The starting design was a 64-residue minibinder directed at the small ribosomal subunit protein uS11c of Welwitschia mirabilis.

Target sequence: MKPRLLNSFRGYRYRYRYRYGYRRKKPEIRNIDKGIIHILASFNNTIITVTDVKGHVIYWSSAGACGFKGPKKGSAFAAQKATESVIYRVVIKRAAVLITGCGKGRDAALRVIQHNRIPIRAVVDITPNPHNGCRPPAKRRV

Starting binder sequence: MEERIKMFTKSLEEAREYLRVFLPYFSKNGVERITVTTDENGRKVMILYFKDGSKIVVDIFDLQ

Predicted structure:
Amino acid sequence: MKPRLLNSFRGYRYRYRYRYGYRRKKPEIRNIDKGIIHILASFNNTIITVTDVKGHVIYWSSAGACGFKGPKKGSAFAAQKATESVIYRVVIKRAAVLITGCGKGRDAALRVIQHNRIPIRAVVDITPNPHNGCRPPAKRRV
Amino acid sequence: MEERIKMFTKSLEEAREYLRVFLPYFSKNGVERITVTTDENGRKVMILYFKDGSKIVVDIFDLQ
Repeated sequence: MKPRLLNSFRGYRYRYRYRYGYRRKKPEIRNIDKGIIHILASFNNTIITVTDVKGHVIYWSSAGACGFKGPKKGSAFAAQKATESVIYRVVIKRAAVLITGCGKGRDAALRVIQHNRIPIRAVVDITPNPHNGCRPPAKRRV
Repeated sequence: MEERIKMFTKSLEEAREYLRVFLPYFSKNGVERITVTTDENGRKVMILYFKDGSKIVVDIFDLQ
């Protein structure tokens, strides 16, 4: 069995830089009893925001914040990553989900929340009732 | 004036509680009255009446 002094001696120089400031962006887990998960799923982006019941933002992310660019910001995969980055930072005992938009990220974000076993008590869809808003024509001819 | 939204919830009791939480997203005026009714198809509908005379109709669906 090796003495612990050897490990301490080797670790001193390795940890010096990380001890004095470089860990200030370390993930912190926020615990809330009742929270609102806001899903804004546009065709070009997905934005995920967690607030308390009074509307104070606890943490948020988006497809852009996760590094996706251009049209890929509206993809289901980008929404999955944005949602994961948010929900790994919070523990919510009772969640309500507020959904806006018809983008592909809508269902992807919900699936991530369900797979991570966040207790969902309500889902509210406030997307304006669009006349075929979820099925826009793809072609543009003049 | 007459907005319709969809809510999926595990119970009507929780629907009322969470709708009060969501009110700031719909109107800055306070809720005057909340009623529960059933539409033509037998679906539960919750109607929020705001102090400015506007209302929001909430279709209640079972959360799966």

All structures and outcomes described here were computed, and none was confirmed by experiment. Target residues are labelled as such; all others belong to the binder.

The binder's first strand paired with a target strand, K6 forming a backbone hydrogen bond with target D125 and F8 with target V123. Its first helix covered the adjoining sheet, placing Y18, V21, F22, Y25 and F26 on a largely nonpolar surface that included target I36, A96, L98 and V124. E14 and E17 formed salt bridges with target R121 and K34, respectively. This design was the first running best.

## Round 1: K6->L

With K6->L, the design was predicted to bind more weakly, and the mutation was dropped. K6 had bonded to target D125, whereas the mutant could not be placed reliably. Leucine can make the same backbone bond, so the contacts did not explain the loss.

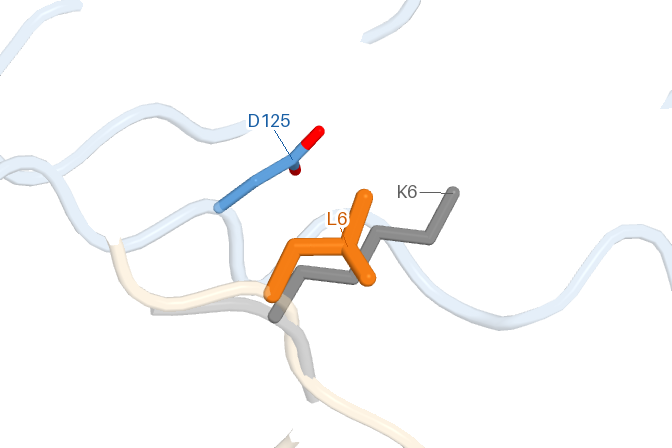
K6->L beside target D125, with the old side chain in gray, the new one in orange and the target in blue. Each close-up shows one of several predicted models, with close polar atoms joined by dashes; the text goes by what most predictions agree on, which may be fewer bonds.

## Round 2: E14->W

E14->W left predicted binding about the same and was not kept. Tryptophan gave up the salt bridge to target R121 and lay against target R94 and R121 instead. Aromatic rings pack well on arginine, which may have offset the lost charge pair.

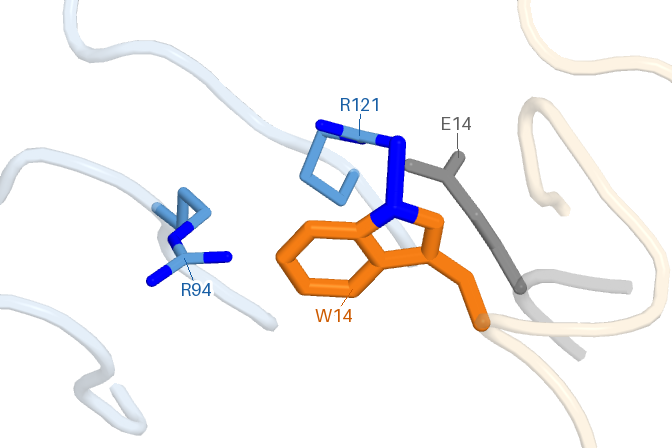
E14->W with target R94 and R121.

## Round 3: K10->E/F22->W/Y25->L

The K10->E/F22->W/Y25->L variant was predicted to bind far more weakly than the running best. Previously, loop residue K10 had touched target R121, F22 had covered target I36, L98 and V124, and Y25 had hydrogen-bonded to target H38. No dependable binding mode remained. Tryptophan may have crowded the sheet, although its effect was not isolated.

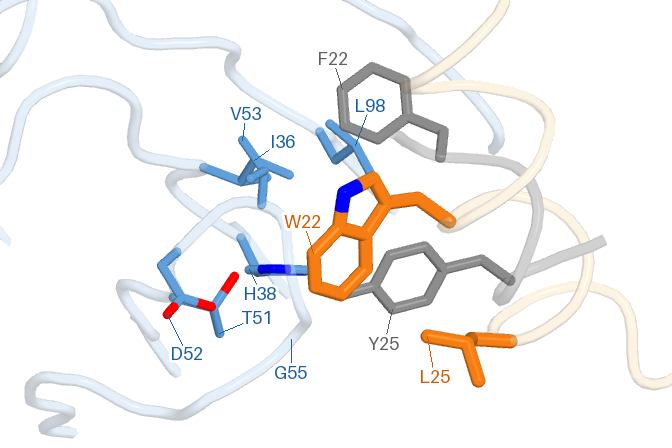
F22->W/Y25->L near target I36, H38, V53 and L98.

## Round 4: E14->Q

Predicted binding was essentially unchanged by E14->Q, so the starting design stayed. Glutamine only grazed target R121, and Y25 lost its hydrogen bond to target H38 and its contact with target L98. Neither that bond nor the E14 salt bridge appeared essential.

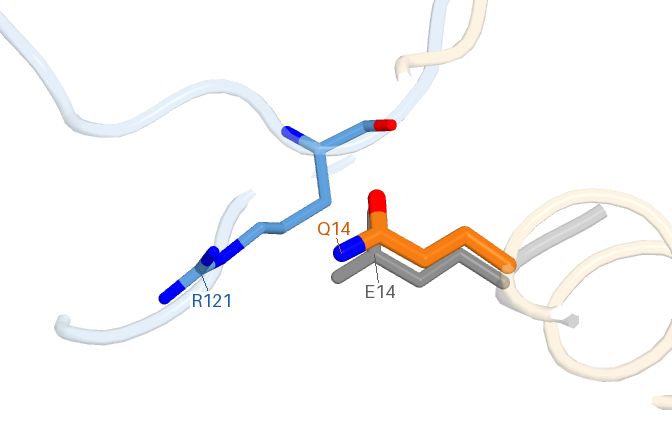
E14->Q next to target R121.

## Round 5: K6->Y/V21->W/L63->E

K6->Y/V21->W/L63->E was predicted, with some doubt, to bind more weakly and was set aside. K6 had paired with target D125, V21 had rested on target I36 and V53, and loop residue L63 on target I120 and R121. The mutant's placement was too uncertain to show which change mattered.

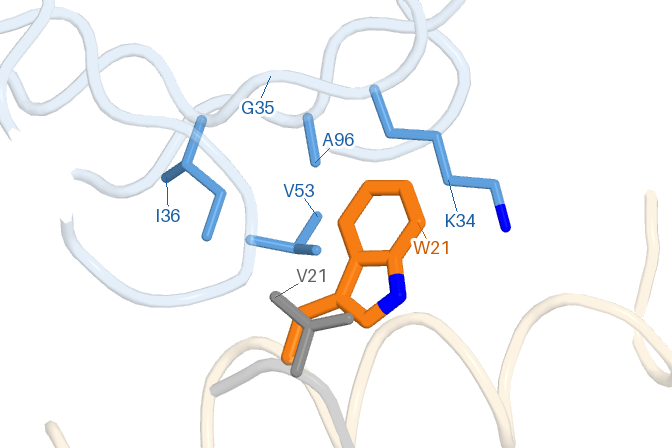
V21->W among target K34, I36, V53 and A96.

## Round 6: Y18->W/V21->I/S27->T

The Y18->W/V21->I/S27->T variant was predicted to bind far more tightly and became the running best. On the helix, Y18 had contacted target A96, R121 and A122; W18 spread across target K34, R94, A95, A96 and R121. I21 kept valine's contact with target V53, while loop position 27 made no lasting contact before or after.

The strand pairing also slid by two residues, so that K6 bonded to target V123 and F8 to target R121. The broad indole ring plausibly suited a floor of alanines bordered by long lysine and arginine side chains, but the gain could be credited only to the three mutations together.

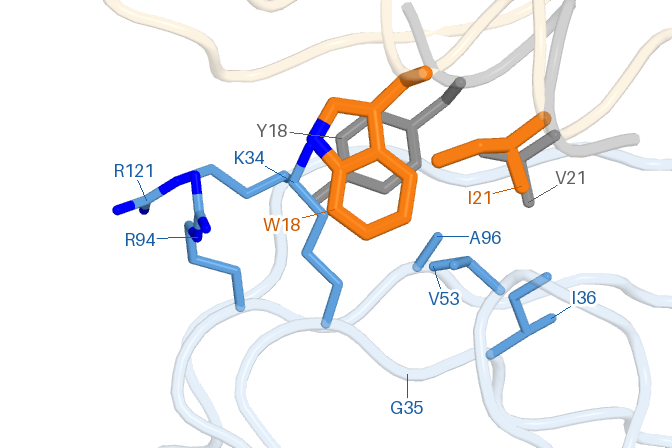
Y18->W/V21->I with target K34, V53, R94, A96 and R121.

## Round 7: K6->F/M7->Y/W18->Q

After K6->F/M7->Y/W18->Q, the design was expected to bind far more weakly than the running best. K6 had paired with target V123, M7 had touched target A122, and W18 had covered the patch around target A96. The mutant found no convincing position. Removing the indole was a likely cause, though the strand mutations may have contributed.

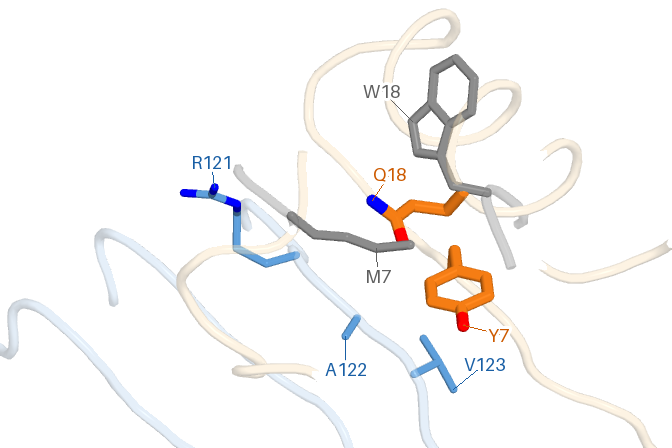
M7->Y/W18->Q near target R121, A122 and V123, with the old binder overlaid on the new pose.

## Round 8: E17->D/W18->E/I21->A

The helix variant E17->D/W18->E/I21->A was predicted to bind far more weakly and was discarded. E17 had only brushed target K34, but W18 and I21 had packed against target A96 and V53, respectively. New contacts could not be assigned with confidence. Basic target residues surrounded position 18, yet negative charge apparently could not replace nonpolar bulk in this combination.

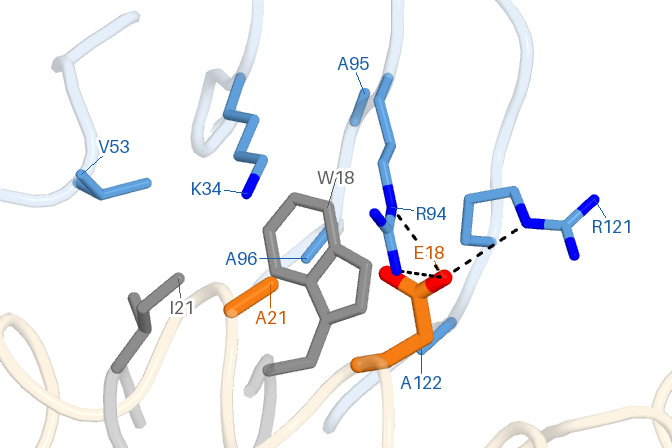
W18->E/I21->A with target K34, V53, R94, A96 and R121.

## Round 9: E3->I/F8->W/F26->I

E3->I/F8->W/F26->I gave a design predicted to bind slightly more tightly, and all three mutations were carried forward. F8 had leaned on target R121; W8 kept the backbone bond there while packing against target I120, A122 and V123. I3 made glancing contact where E3 had made no steady one, and I26 met target V124 and I126, as F26 had. The wider nonpolar reach of W8 offered a plausible explanation.

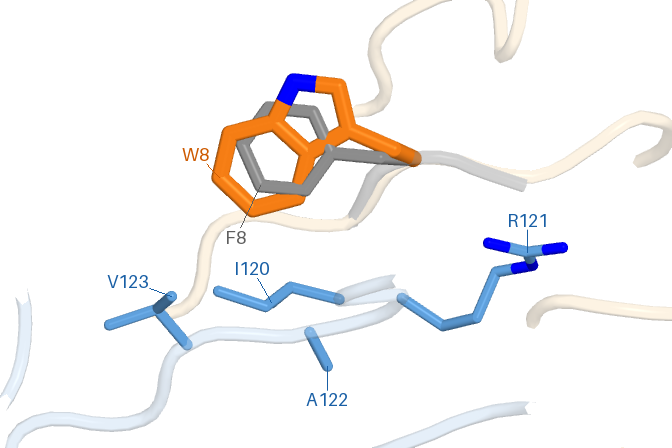
F8->W beside target I120, R121, A122 and V123.

## Round 10: I3->R

With I3->R, the design was predicted to bind more tightly, making it the running best. Isoleucine had merely skimmed target V124, D125 and I126, whereas arginine hydrogen-bonded to the backbone of target D125. Its long, polar side chain may have helped secure this end of the strand.

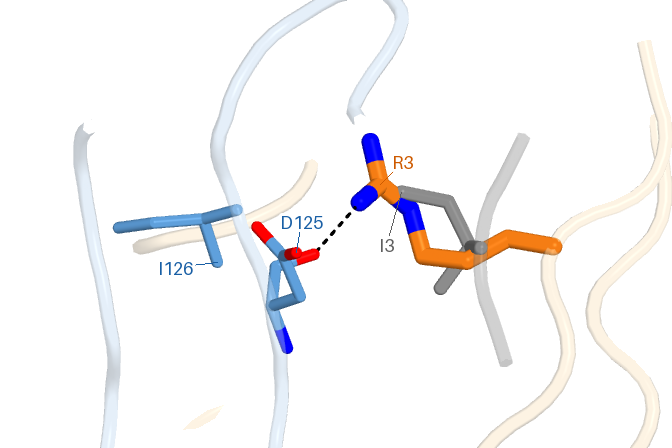
I3->R near target D125 and I126, with the old binder overlaid on the new pose.

## Round 11: R3->V/E17->W/I26->Y

R3->V/E17->W/I26->Y was predicted to bind more weakly and was not retained. V3 lost the bond to target D125, and W17 replaced the salt bridge to target K34 with packing. Y26 left target V124 for target L98 and I126 and hydrogen-bonded to target H38. The binder shifted, with R4 approaching the like-charged target R141 and W8 losing its backbone bond to target R121. The new contacts apparently did not repay the disturbed strand pairing.

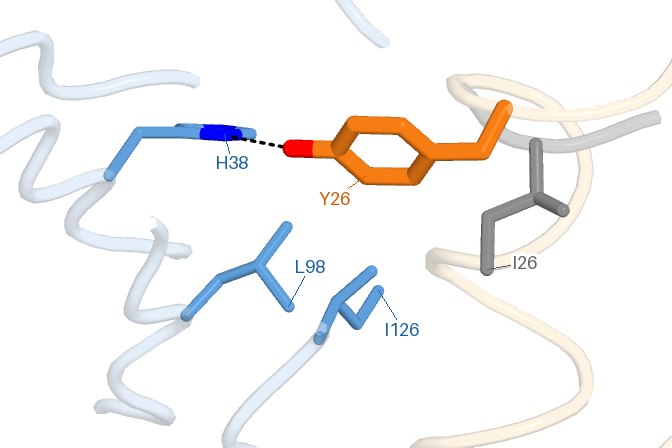
I26->Y with target H38, L98 and I126, the old binder superimposed on the new pose.

## Round 12: K6->L/T9->S/F22->L

K6->L/T9->S/F22->L was predicted to bind more tightly and became the running best. K6 had by then been only loosely in contact, whereas L6 formed a backbone bond with target V123. S9 lost threonine's faint contact with target R121. L22 retained target A96 and L98 but no longer reached target A122 and V124.

The smaller residue at position 22 may have let the strand settle. Since K6->L alone had been unfavorable in round 1, its effect seemed to depend on the strand register or the accompanying mutations.

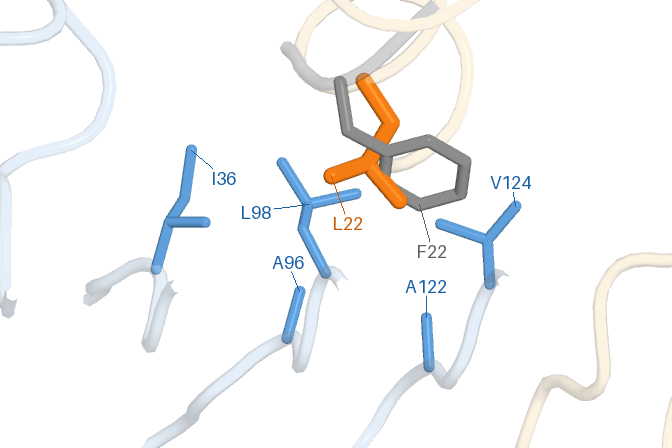
F22->L among target I36, A96, L98, A122 and V124.

## Round 13: E17->D

E17->D made no appreciable difference to predicted binding, and glutamate stayed. The shorter aspartate scarcely reached target K34, losing the salt bridge, and R3 lost its bond to target D125. Both interactions therefore seemed dispensable here, so that bond might not fully explain round 10.

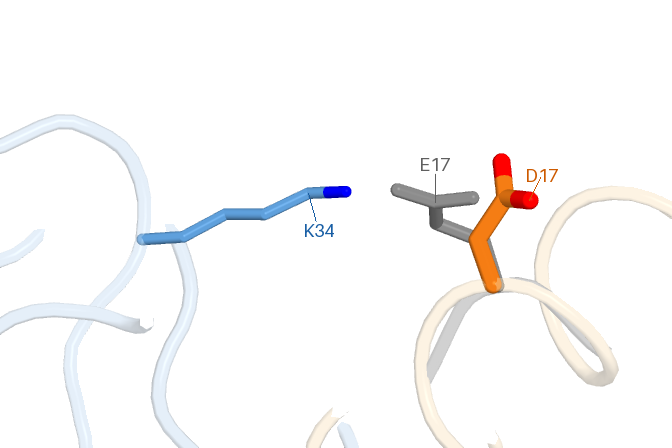
E17->D beside target K34.

## Round 14: E17->D/R43->N/K44->P

Compared with the running best, E17->D/R43->N/K44->P was predicted to bind more weakly. The salt bridge to target K34 was lost again, while positions 43 and 44, in the third strand, had no stable target contact in either design. Because E17->D alone was neutral, the other mutations were implicated. Proline lacks a backbone amide hydrogen and may have disturbed the binder's own sheet.

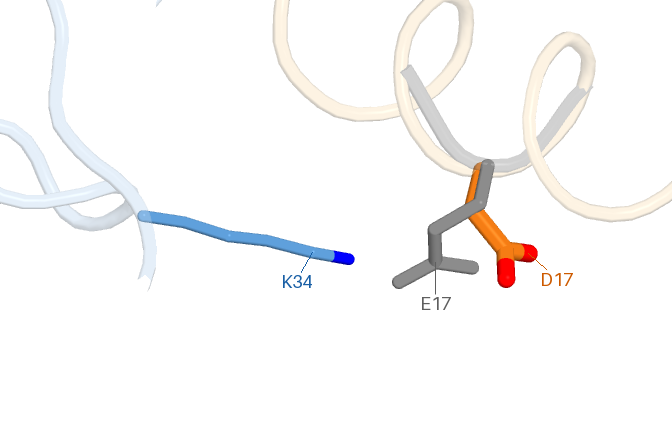
E17->D and target K34 in close-up.

## Round 15: R3->I/L6->K/W8->Y

The strand variant R3->I/L6->K/W8->Y was expected to bind more weakly and was dropped. I3 lost the bond to target D125, although K6 and Y8 preserved backbone pairing with target V123 and R121. Tyrosine rested on target R121 instead of target I120, A122 and V123, and M7 lost target A122. Side chains thus appeared to matter even where the pairing survived.

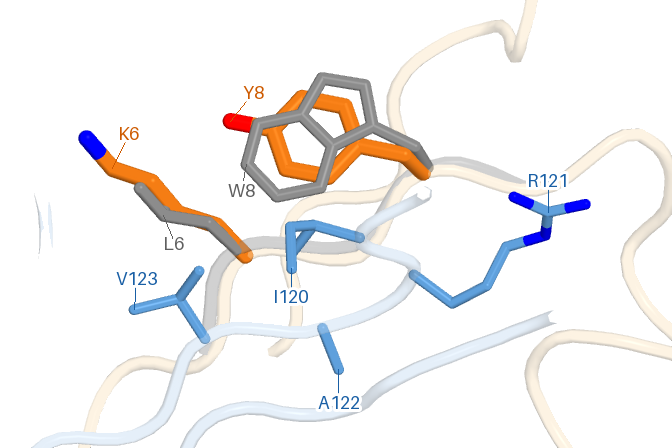
L6->K/W8->Y with target I120, R121, A122 and V123.

## Round 16: M46->L

The M46->L mutant was predicted to bind about as tightly as the running best and was not adopted. Neither side chain at this third-strand position steadily engaged the target. The salt bridge between E17 and target K34 disappeared, again without evident cost.

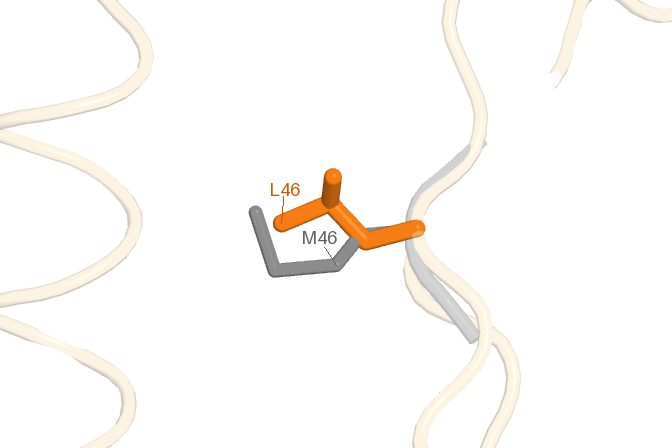
M46->L, with no target residue near enough to be drawn.

## Round 17: L6->K/W8->Y/E17->D

With L6->K/W8->Y/E17->D, the design was predicted to bind more weakly, and the running best stood. K6 lost the backbone bond to target V123, Y8 gave up tryptophan's nonpolar contacts for packing on target R121, and D17 hardly met target K34. Taken with rounds 13 and 15, this pointed to positions 6 and 8 without separating them.

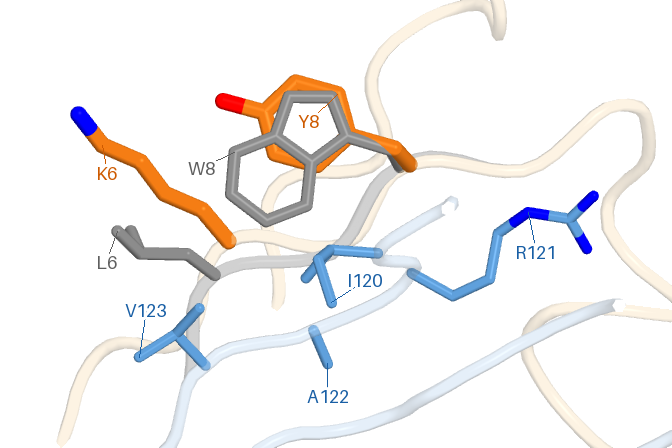
L6->K/W8->Y alongside target residues I120 to V123.

## Round 18: I5->G/M7->G/Y25->H

I5->G/M7->G/Y25->H produced a design predicted to bind far more weakly, and none of the three mutations was kept. On the strand, I5 had rested against target V124 and M7 against target A122, while on the helix Y25 had covered target I36, H38 and L98. The mutant had no reliable placement on the target. Glycine lacks a side chain and favors strands poorly, so the two glycines may have both removed packing and loosened the pairing. The smaller, more polar histidine could also have contributed.

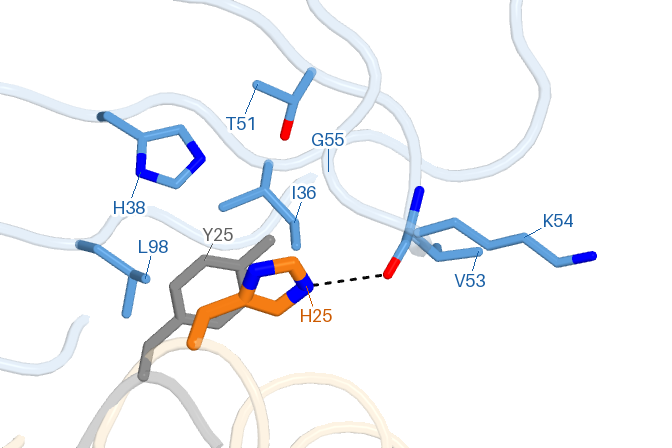
Y25->H near target I36, H38, V53 and L98.

## The final design

The overall best was the design from round 12, predicted to bind far more tightly than the start, with a confidently modelled interface. It carried E3->R/K6->L/F8->W/T9->S/Y18->W/V21->I/F22->L/F26->I/S27->T.

Final binder sequence: MERRILMWSKSLEEAREWLRILLPYITKNGVERITVTTDENGRKVMILYFKDGSKIVVDIFDLQ

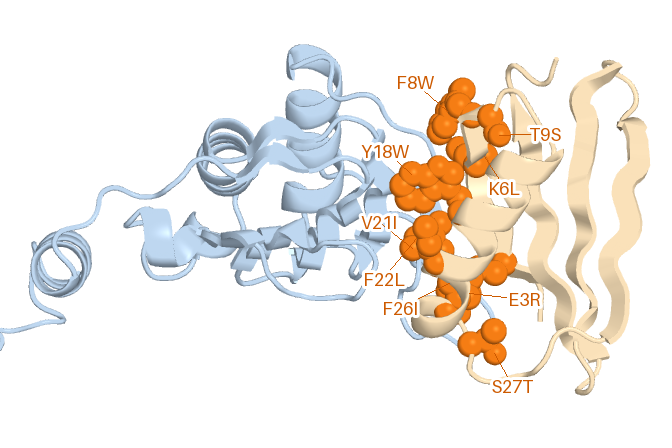
The whole final complex, with the target in pale blue, the binder in pale orange and side chains that differ from the start as orange spheres.

The predictions favored a binder that paired a strand with the backbone of target R121 and V123 and covered the neighboring sheet with a helix. On the strand, the preferred set was arginine at position 3 near target D125, nonpolar residues at 5, 6 and 7, and tryptophan at 8 against target I120, A122 and V123. On the helix, it was tryptophan at 18 over target A95 and A96, aliphatic residues at 21, 22 and 26 facing target V53, L98 and V124, and tyrosine at 25 against target I36 and H38. Most of these preferences came from combined mutations, and leucine at 6 depended on context. The salt bridges from positions 14 and 17 were each dispensable.

The predictions disfavored combinations that put glutamine or glutamate at 18, tryptophan at 21 or 22, tyrosine at 8 or 26, glycine in the pairing strand, or proline in the third strand.